# Fitting a nanobody to a helix on a KH-domain protein

A helix that displays alanine and glycine is awkward to grip. Such small residues offer little to wrap around, so a binder must lie close to the backbone. Here the helix also carries a phenylalanine and several carboxylates, making this a problem of both shape and charge. The target is a putative RNA-binding protein containing a KH domain, possibly a ribosomal protein, and the binder is a nanobody.

Target sequence: MSLTPTQRRYLRTLTHDLRPVILLGAKGATDAVAKELGNALDQHELVKIRLSGGDKDERQAQIDFLIAGTGAESIQQIGHVVVLFRRNNDDPKLALPR

Starting nanobody: QVQLVETGGGLVQAGGSLRLSCAASGNISSIRFMGWFRQAPGKQRELVAAIYRDGSIHYADSVKGRFTISRDNTKGSVYLQMNSLKPEDTAVYYCAAYVSDPDGRYRTYWGRGTQVTVSS

Backbone model:
Amino acid sequence: MSLTPTQRRYLRTLTHDLRPVILLGAKGATDAVAKELGNALDQHELVKIRLSGGDKDERQAQIDFLIAGTGAESIQQIGHVVVLFRRNNDDPKLALPR
Amino acid sequence: QVQLVETGGGLVQAGGSLRLSCAASGNISSIRFMGWFRQAPGKQRELVAAIYRDGSIHYADSVKGRFTISRDNTKGSVYLQMNSLKPEDTAVYYCAAYVSDPDGRYRTYWGRGTQVTVSS
Repeated sequence: MSLTPTQRRYLRTLTHDLRPVILLGAKGATDAVAKELGNALDQHELVKIRLSGGDKDERQAQIDFLIAGTGAESIQQIGHVVVLFRRNNDDPKLALPR
Repeated sequence: QVQLVETGGGLVQAGGSLRLSCAASGNISSIRFMGWFRQAPGKQRELVAAIYRDGSIHYADSVKGRFTISRDNTKGSVYLQMNSLKPEDTAVYYCAAYVSDPDGRYRTYWGRGTQVTVSS
């Protein structure tokens, strides 16, 4: 189920107060990082990640890997930071608008 | 470098089934995951299913219970069995592979895509 435009806009208003929960190192997005991200998404639904250095293509590959590993959706990307969202359908954490 | 070739797309009636195949070639030992993304006209590319090197599998909520991803580890091939197809599944389906180089660089390689059209 896709987020509505209103829900996406709401989630974006929350991102500026987030601190990165996950910081990617020189090895980039690893299997261990994807597992850690899955746990963080279960706990918070909306998670900020600092991507490692490299060019734009390498950063996009890191995002693709994390999305594939967790099923999350991208909410915002600014520079080396991405915010991902995954609904916890069993135990919703965020109150989303209609 | 990794090259991906998708096969198995086509036209099918709602309720029908299709099986997509993706053959990887080149440096396949460096692949961390393979999977399927899809893109319908006017929409963003979205994850359908992915399988990690360790065997972990993820599905989009919209396809759970209807689609099954599988892998032939010896051939570097990935398959997507699509059952109970709906018109909403109509899209170009892309095979993707996330690759890590020995130098620590990361890339996602994409196939050319295969069209799946589900008629009502």

Every structure and outcome here is a computed prediction, with nothing measured at the bench. Numbering runs sequentially along each chain, without an antibody scheme. Each mutant is made from and compared with the parent, the best design so far. Swapped residues always belong to the nanobody, and the residues they touch belong to the target.

## A50G, Y98F and Y106R

Ala50 in CDR2 rests on target Ala68. In CDR3, Tyr98 lies against Ala61 and Phe65, while Tyr106 touches Lys27 and Gly28 and hydrogen-bonds to the Lys27 backbone. The mutant ranks worse and has no reliable pose. Losing a methyl, a hydroxyl or a ring could each be responsible.

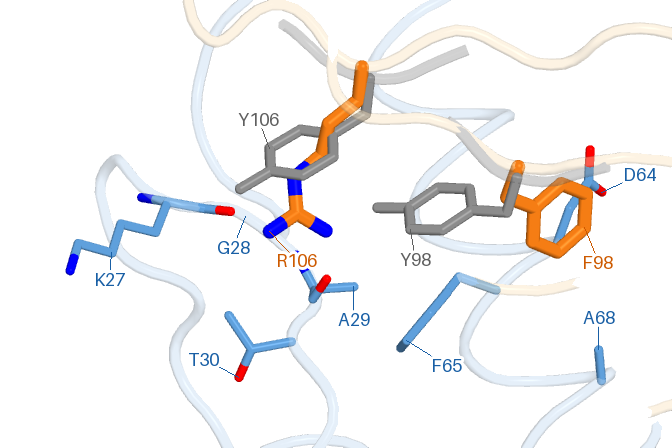
Y106R and Y98F near target Lys27, Gly28 and Phe65, with old side chains gray, new ones orange and target residues blue. The close-ups each come from a single predicted structure, whose polar contacts are dashed; a bond that most other predictions lack is treated as absent in the text.

## F33D

Phe33 in CDR1 covers target Asp64, Phe65 and Ala68. With aspartate, the design is predicted to bind worse, and its placement becomes uncertain. The swap probably strips away nonpolar packing while bringing a negative charge toward Asp64.

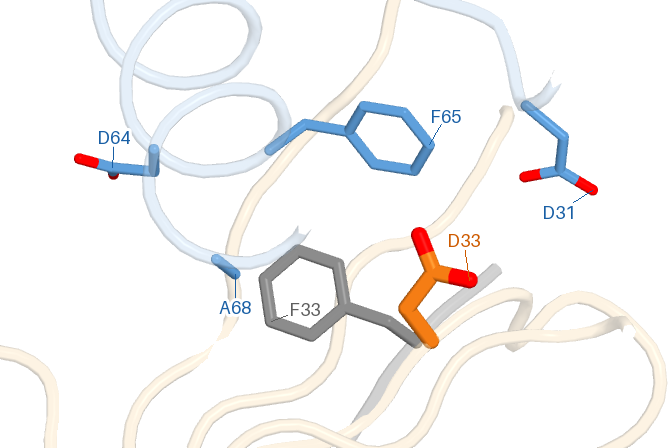
F33D beside target Asp64, Phe65 and Ala68.

## A50W

Tryptophan replaces the methyl that meets target Ala68. The modelled interface deteriorates, leaving no dependable pose. An indole is probably too large for so close an approach.

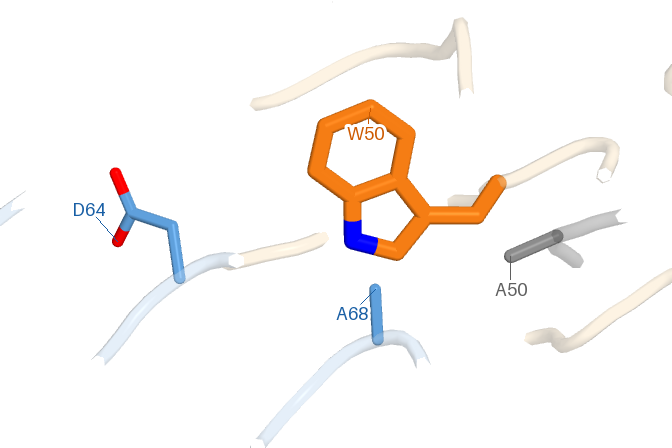
A50W with target Asp64 and Ala68.

## R32L, A50I and Y98R

Arg32 in CDR1 leans on target Phe65, Ala50 on Ala68, and Tyr98 on Ala61 and Phe65. This combination ranks worse and cannot be placed with confidence. Crowding at 50 or a charge on the nonpolar patch at 98 might explain it.

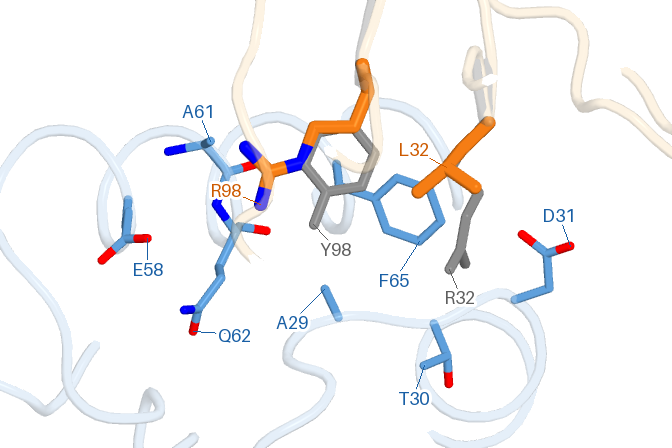
Y98R and R32L near target Asp31, Ala61 and Phe65.

## F33W, Y52S and Y106D

Phe33 covers the helix, and Tyr106 reaches target Lys27. Tyr52 in CDR2 lies on Phe65 and Gly69, hydrogen-bonding to both backbones. Predicted binding is worse, with no settled pose. Three aromatic contacts change together, so the cause stays open.

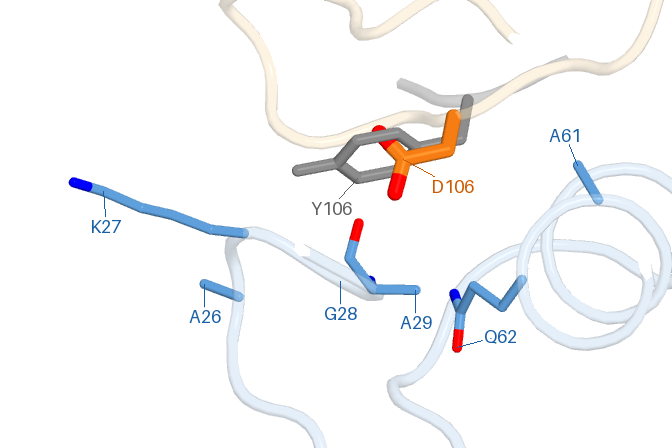
Y106D near target Lys27 and Gly28.

## H58L, Y98N and Y106R

His58 in CDR2 hydrogen-bonds to the target's Gly69 backbone, Tyr98 touches Ala61 and Phe65, and Tyr106 touches Lys27 and Gly28. The mutant ranks worse, its position unresolved. Leucine's side chain cannot hydrogen-bond, and asparagine offers little nonpolar surface, so either may contribute.

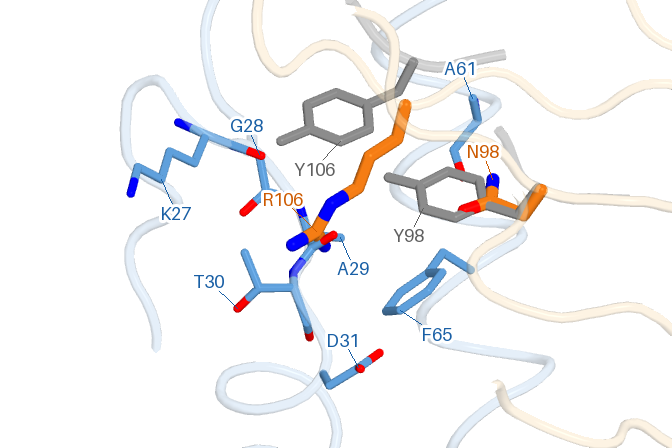
Y106R and Y98N near target Lys27, Ala61 and Phe65.

## S56R, H58Q and Y106S

Ser56 in CDR2 has no stable partner, His58 bonds to target Gly69, and Tyr106 to Lys27. The modelled interface improves, and this mutant becomes the parent. Arg56 forms a salt bridge with Asp31. Gln58 keeps the Gly69 backbone bond and spreads over Ala68, Thr70 and Gly71, while Ser106 only grazes Glu58 and Ala61. The CDR2 gains plausibly outweigh the lost tyrosine contacts, though no swap is isolated.

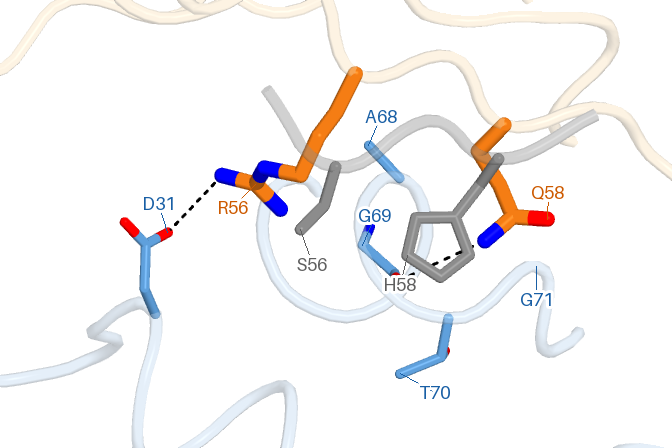
H58Q and S56R with target Asp31 and Ala68 through Gly71.

## Y98M, G104T and S106N

Tyr98 sits on target Ala61 and Phe65. Further along CDR3, Gly104 brushes Glu58, and Ser106 brushes Glu58 and Ala61. The result ranks far worse, without a trustworthy pose. Methionine may replace a flat ring poorly, or threonine may restrict a loop that needs glycine's flexibility.

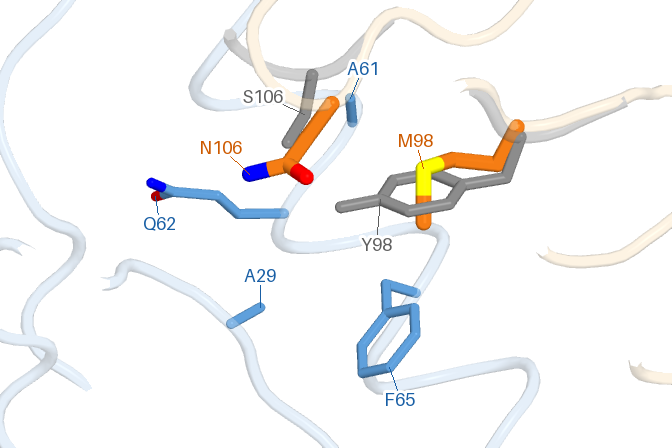
S106N and Y98M near target Ala61 and Phe65.

## G104A, R107V and T108N

In CDR3, Gly104 skims target Glu58, Arg107 forms a salt bridge with Asp57, and Thr108 hydrogen-bonds to Asp64. This mutant is predicted to bind far worse and finds no clear pose. Disturbing two neighboring contacts with carboxylates is a plausible cause.

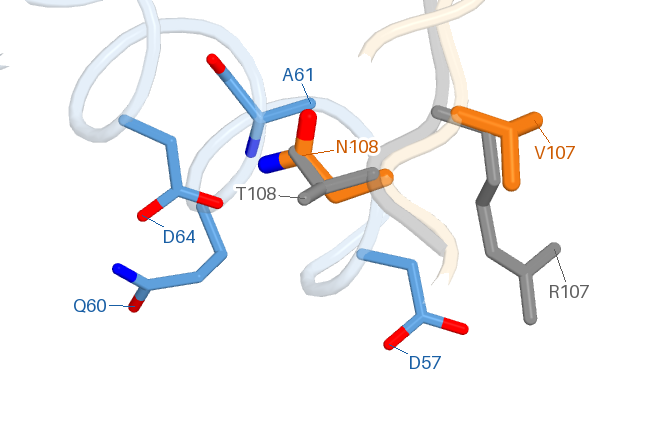
T108N and R107V near target Asp57 and Asp64.

## F33L, Y52F and S106G

Phe33 and Tyr52 share target Phe65 and Ala68, with Tyr52 also bonding to the Gly69 backbone. Ser106 has only glancing contacts. The modelled interface deteriorates sharply, and no pose is convincing. Leucine may cover the helix less fully, but the three effects cannot be separated.

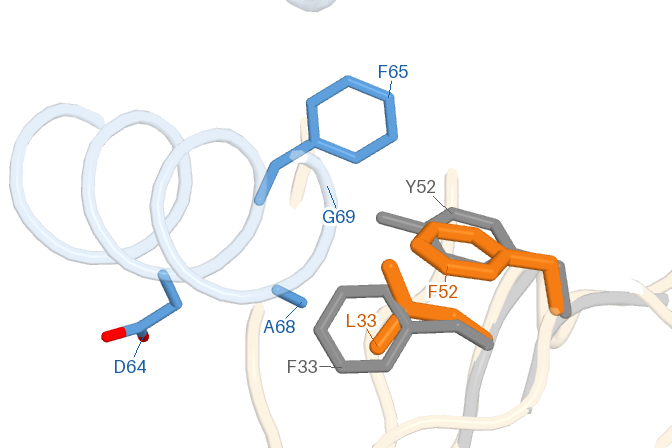
Y52F and F33L with target Phe65, Ala68 and Gly69.

## F33Y, R56I and Y98V

Phe33 and Tyr98 both meet target Phe65, and Arg56 pairs with Asp31. The design ranks far worse and lacks a dependable placement. An added hydroxyl, a lost charge and a lost ring are all candidate causes.

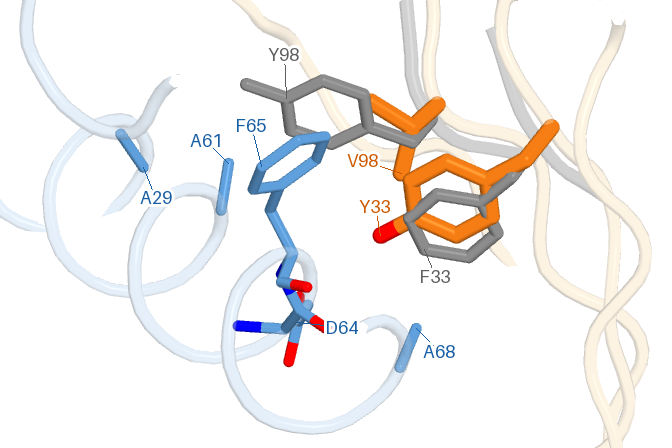
F33Y and Y98V around target Ala61, Phe65 and Ala68.

## R56D

This swap reverses the charge that pairs with target Asp31. Predicted binding is far worse, and the pose becomes uncertain. Repulsion between the two carboxylates is the likely reason.

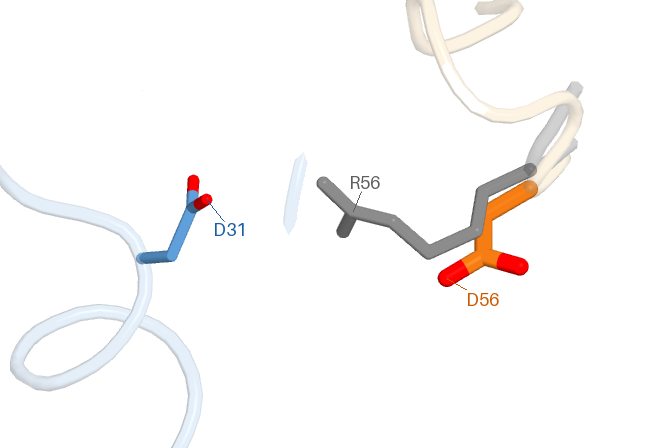
R56D with target Asp31.

## Y52N, R105K and S106P

Tyr52 lies across target Phe65, Ala68 and Gly69, while Arg105 and Ser106 in CDR3 scarcely reach Glu58. The mutant ranks far better and takes over as parent. Lys105 forms a salt bridge with Asp55, and both it and Pro106 press against Glu58. Asn52 makes no lasting contact. Elsewhere, nanobody Ala50 regains target Ala68, and nanobody Arg107 loses its bridge to Asp57. Proline may stiffen the loop and help position the lysine, but the credit belongs to the set.

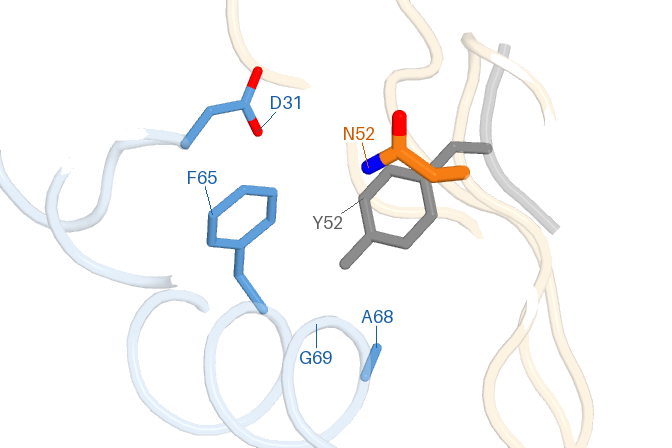
Y52N with target Phe65, Ala68 and Gly69.

## F33V

Phe33 spans target Asp64, Phe65 and Ala68. With valine, the modelled interface deteriorates greatly. Val33 reaches only Phe65, and a new hydrogen bond from nanobody Gln44 to target Arg8 does not compensate. Nonpolar character alone seems insufficient without the ring's reach.

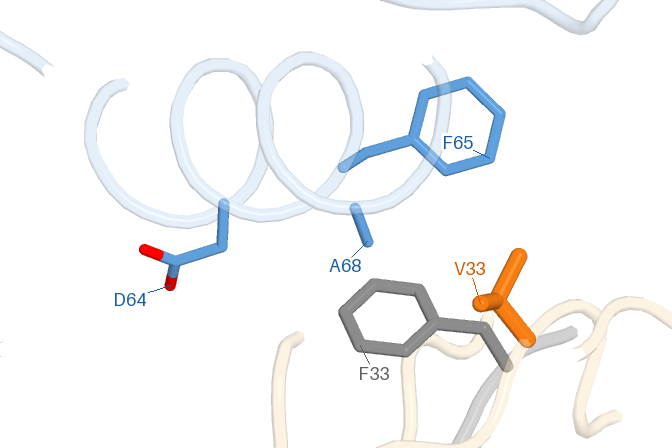
F33V beside target Asp64, Phe65 and Ala68.

## R56K

Arg56 holds a salt bridge to target Asp31. The lysine mutant is predicted to bind better and becomes the parent. Lys56 keeps the positive charge yet has no steady partner, so the contacts do not explain the gain.

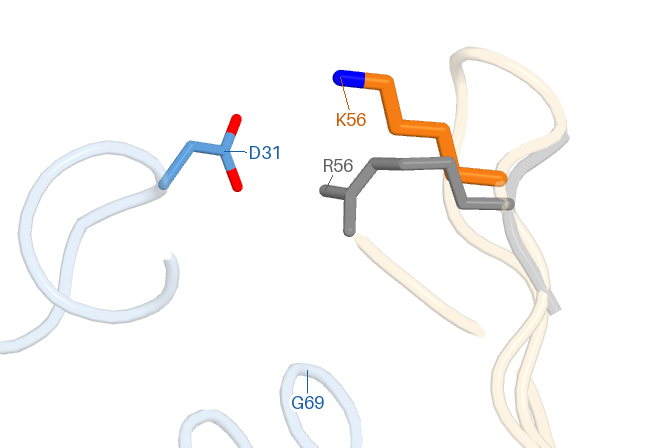
R56K with target Asp31 and Gly69.

## R32S, K105R and T108A

In this parent, Arg32 pairs with target Asp31, Lys105 with Asp55, and Thr108 hydrogen-bonds to Asp64. The mutant ranks far worse. Its pose shifts: Ser32 touches Phe65, Arg105 pairs with Glu58, and Ala108 only grazes Ala61. Nanobody Phe33 loses target Asp64, and nanobody Asp61 loses its bond to Asn89. One new salt bridge apparently cannot replace several polar anchors.

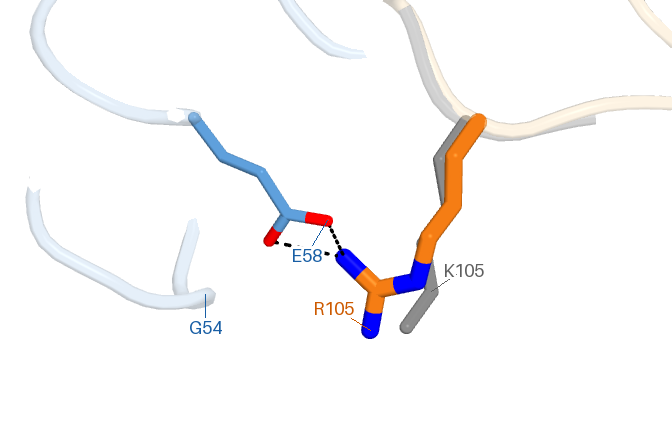
K105R with target Gly54 and Glu58.

## K105N, R107K and T108R

Lys105 and Arg107 both pair with target Asp55 here, and Thr108 bonds to Asp64. Predicted binding becomes far worse, with no credible pose. The loop's net charge is unchanged, which suggests that the placement and size of its side chains matter.

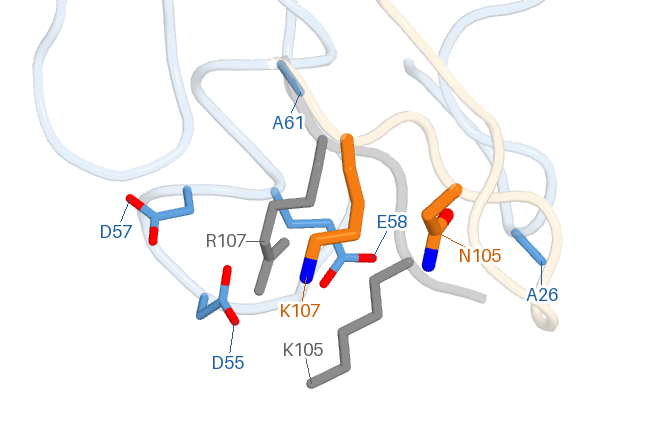
K105N and R107K near target Asp55, Asp57 and Glu58.

## Q58Y

Gln58 touches target Ala68, Thr70 and Gly71 and bonds to the Gly69 backbone. Tyrosine ranks far worse. It retains only Gly71, and nanobody Asp61 loses its bond to target Asn89. Nanobody Tyr98 gains a bond to the Ala29 backbone and Thr108 gains contact with Ala61, but these do not compensate. The large ring probably cannot follow the helix end as glutamine does.

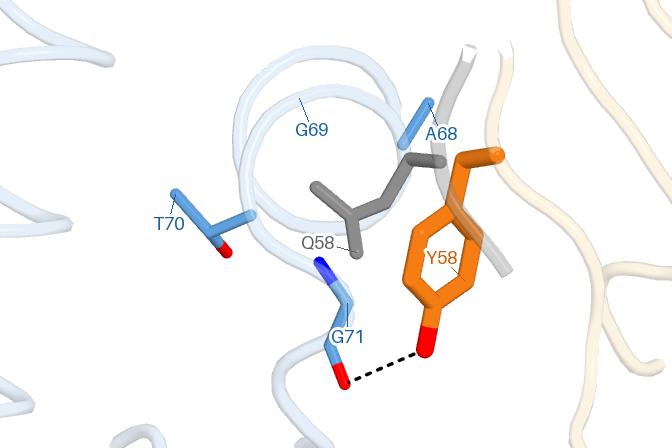
Q58Y with target Ala68 through Gly71.

## N52F

Asn52 has no consistent contact with the target. With phenylalanine, the modelled interface improves, and the swap is kept. Phe52 covers Phe65, Ala68 and Gly69, and nanobody Asp54 no longer sits close to the like charge of target Asp31. Restored aromatic packing probably helps, and it suggests that Y52F need not have caused the earlier decline alongside F33L and S106G.

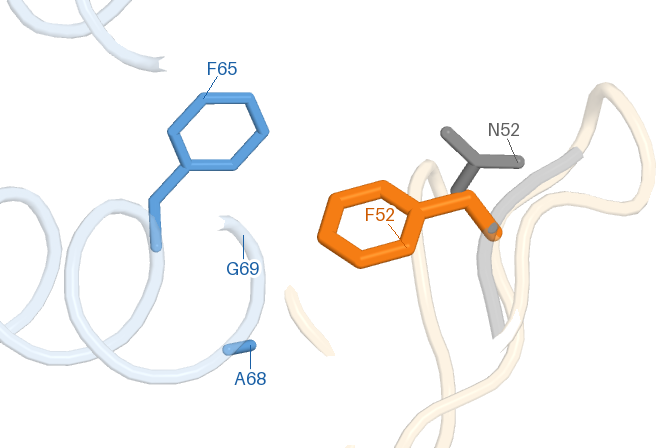
N52F with target Phe65, Ala68 and Gly69.

## What the target wants

The N52F mutant is the best design overall. It ranks far better than the start, with a confidently predicted interface, and carries Y52F, S56K, H58Q, R105K and Y106P.

Final nanobody: QVQLVETGGGLVQAGGSLRLSCAASGNISSIRFMGWFRQAPGKQRELVAAIFRDGKIQYADSVKGRFTISRDNTKGSVYLQMNSLKPEDTAVYYCAAYVSDPDGKPRTYWGRGTQVTVSS

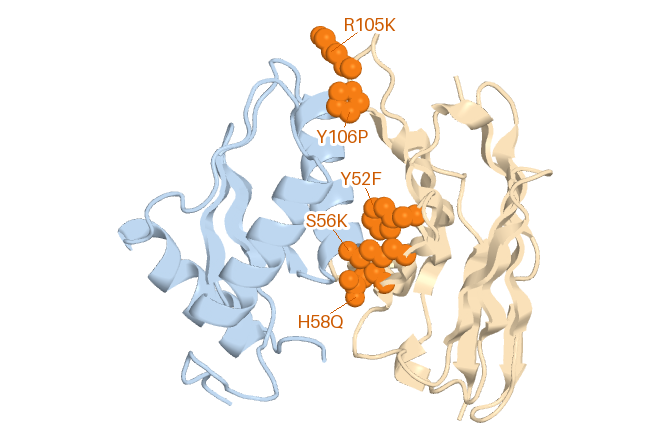
The final complex, with the target pale blue, the nanobody pale orange and side chains that differ from the start as orange spheres.

The predictions favor aromatic cover around target Phe65 and Ala68, supplied by nanobody Phe33, Phe52 and Tyr98, with a small Ala50 against Ala68. At the helix end they favor slender polar side chains: Gln58 and Lys56 both hydrogen-bond to the target's Gly69 backbone in the final model.

Around that core, the nanobody meets carboxylates with positive charges and hydrogen-bond donors. Its Arg32 pairs with target Asp31, Lys105 with Asp55, Arg107 with Asp57 and Thr108 with Asp64, while Pro106 rests on Glu58. The evidence for these positions, and for Tyr98, is less direct, because they change only in combination.

The single swaps show most clearly what the predictions disfavor in the nanobody: a small or acidic residue at 33, a bulky ring at 50, a negative charge at 56 and tyrosine in place of glutamine at 58.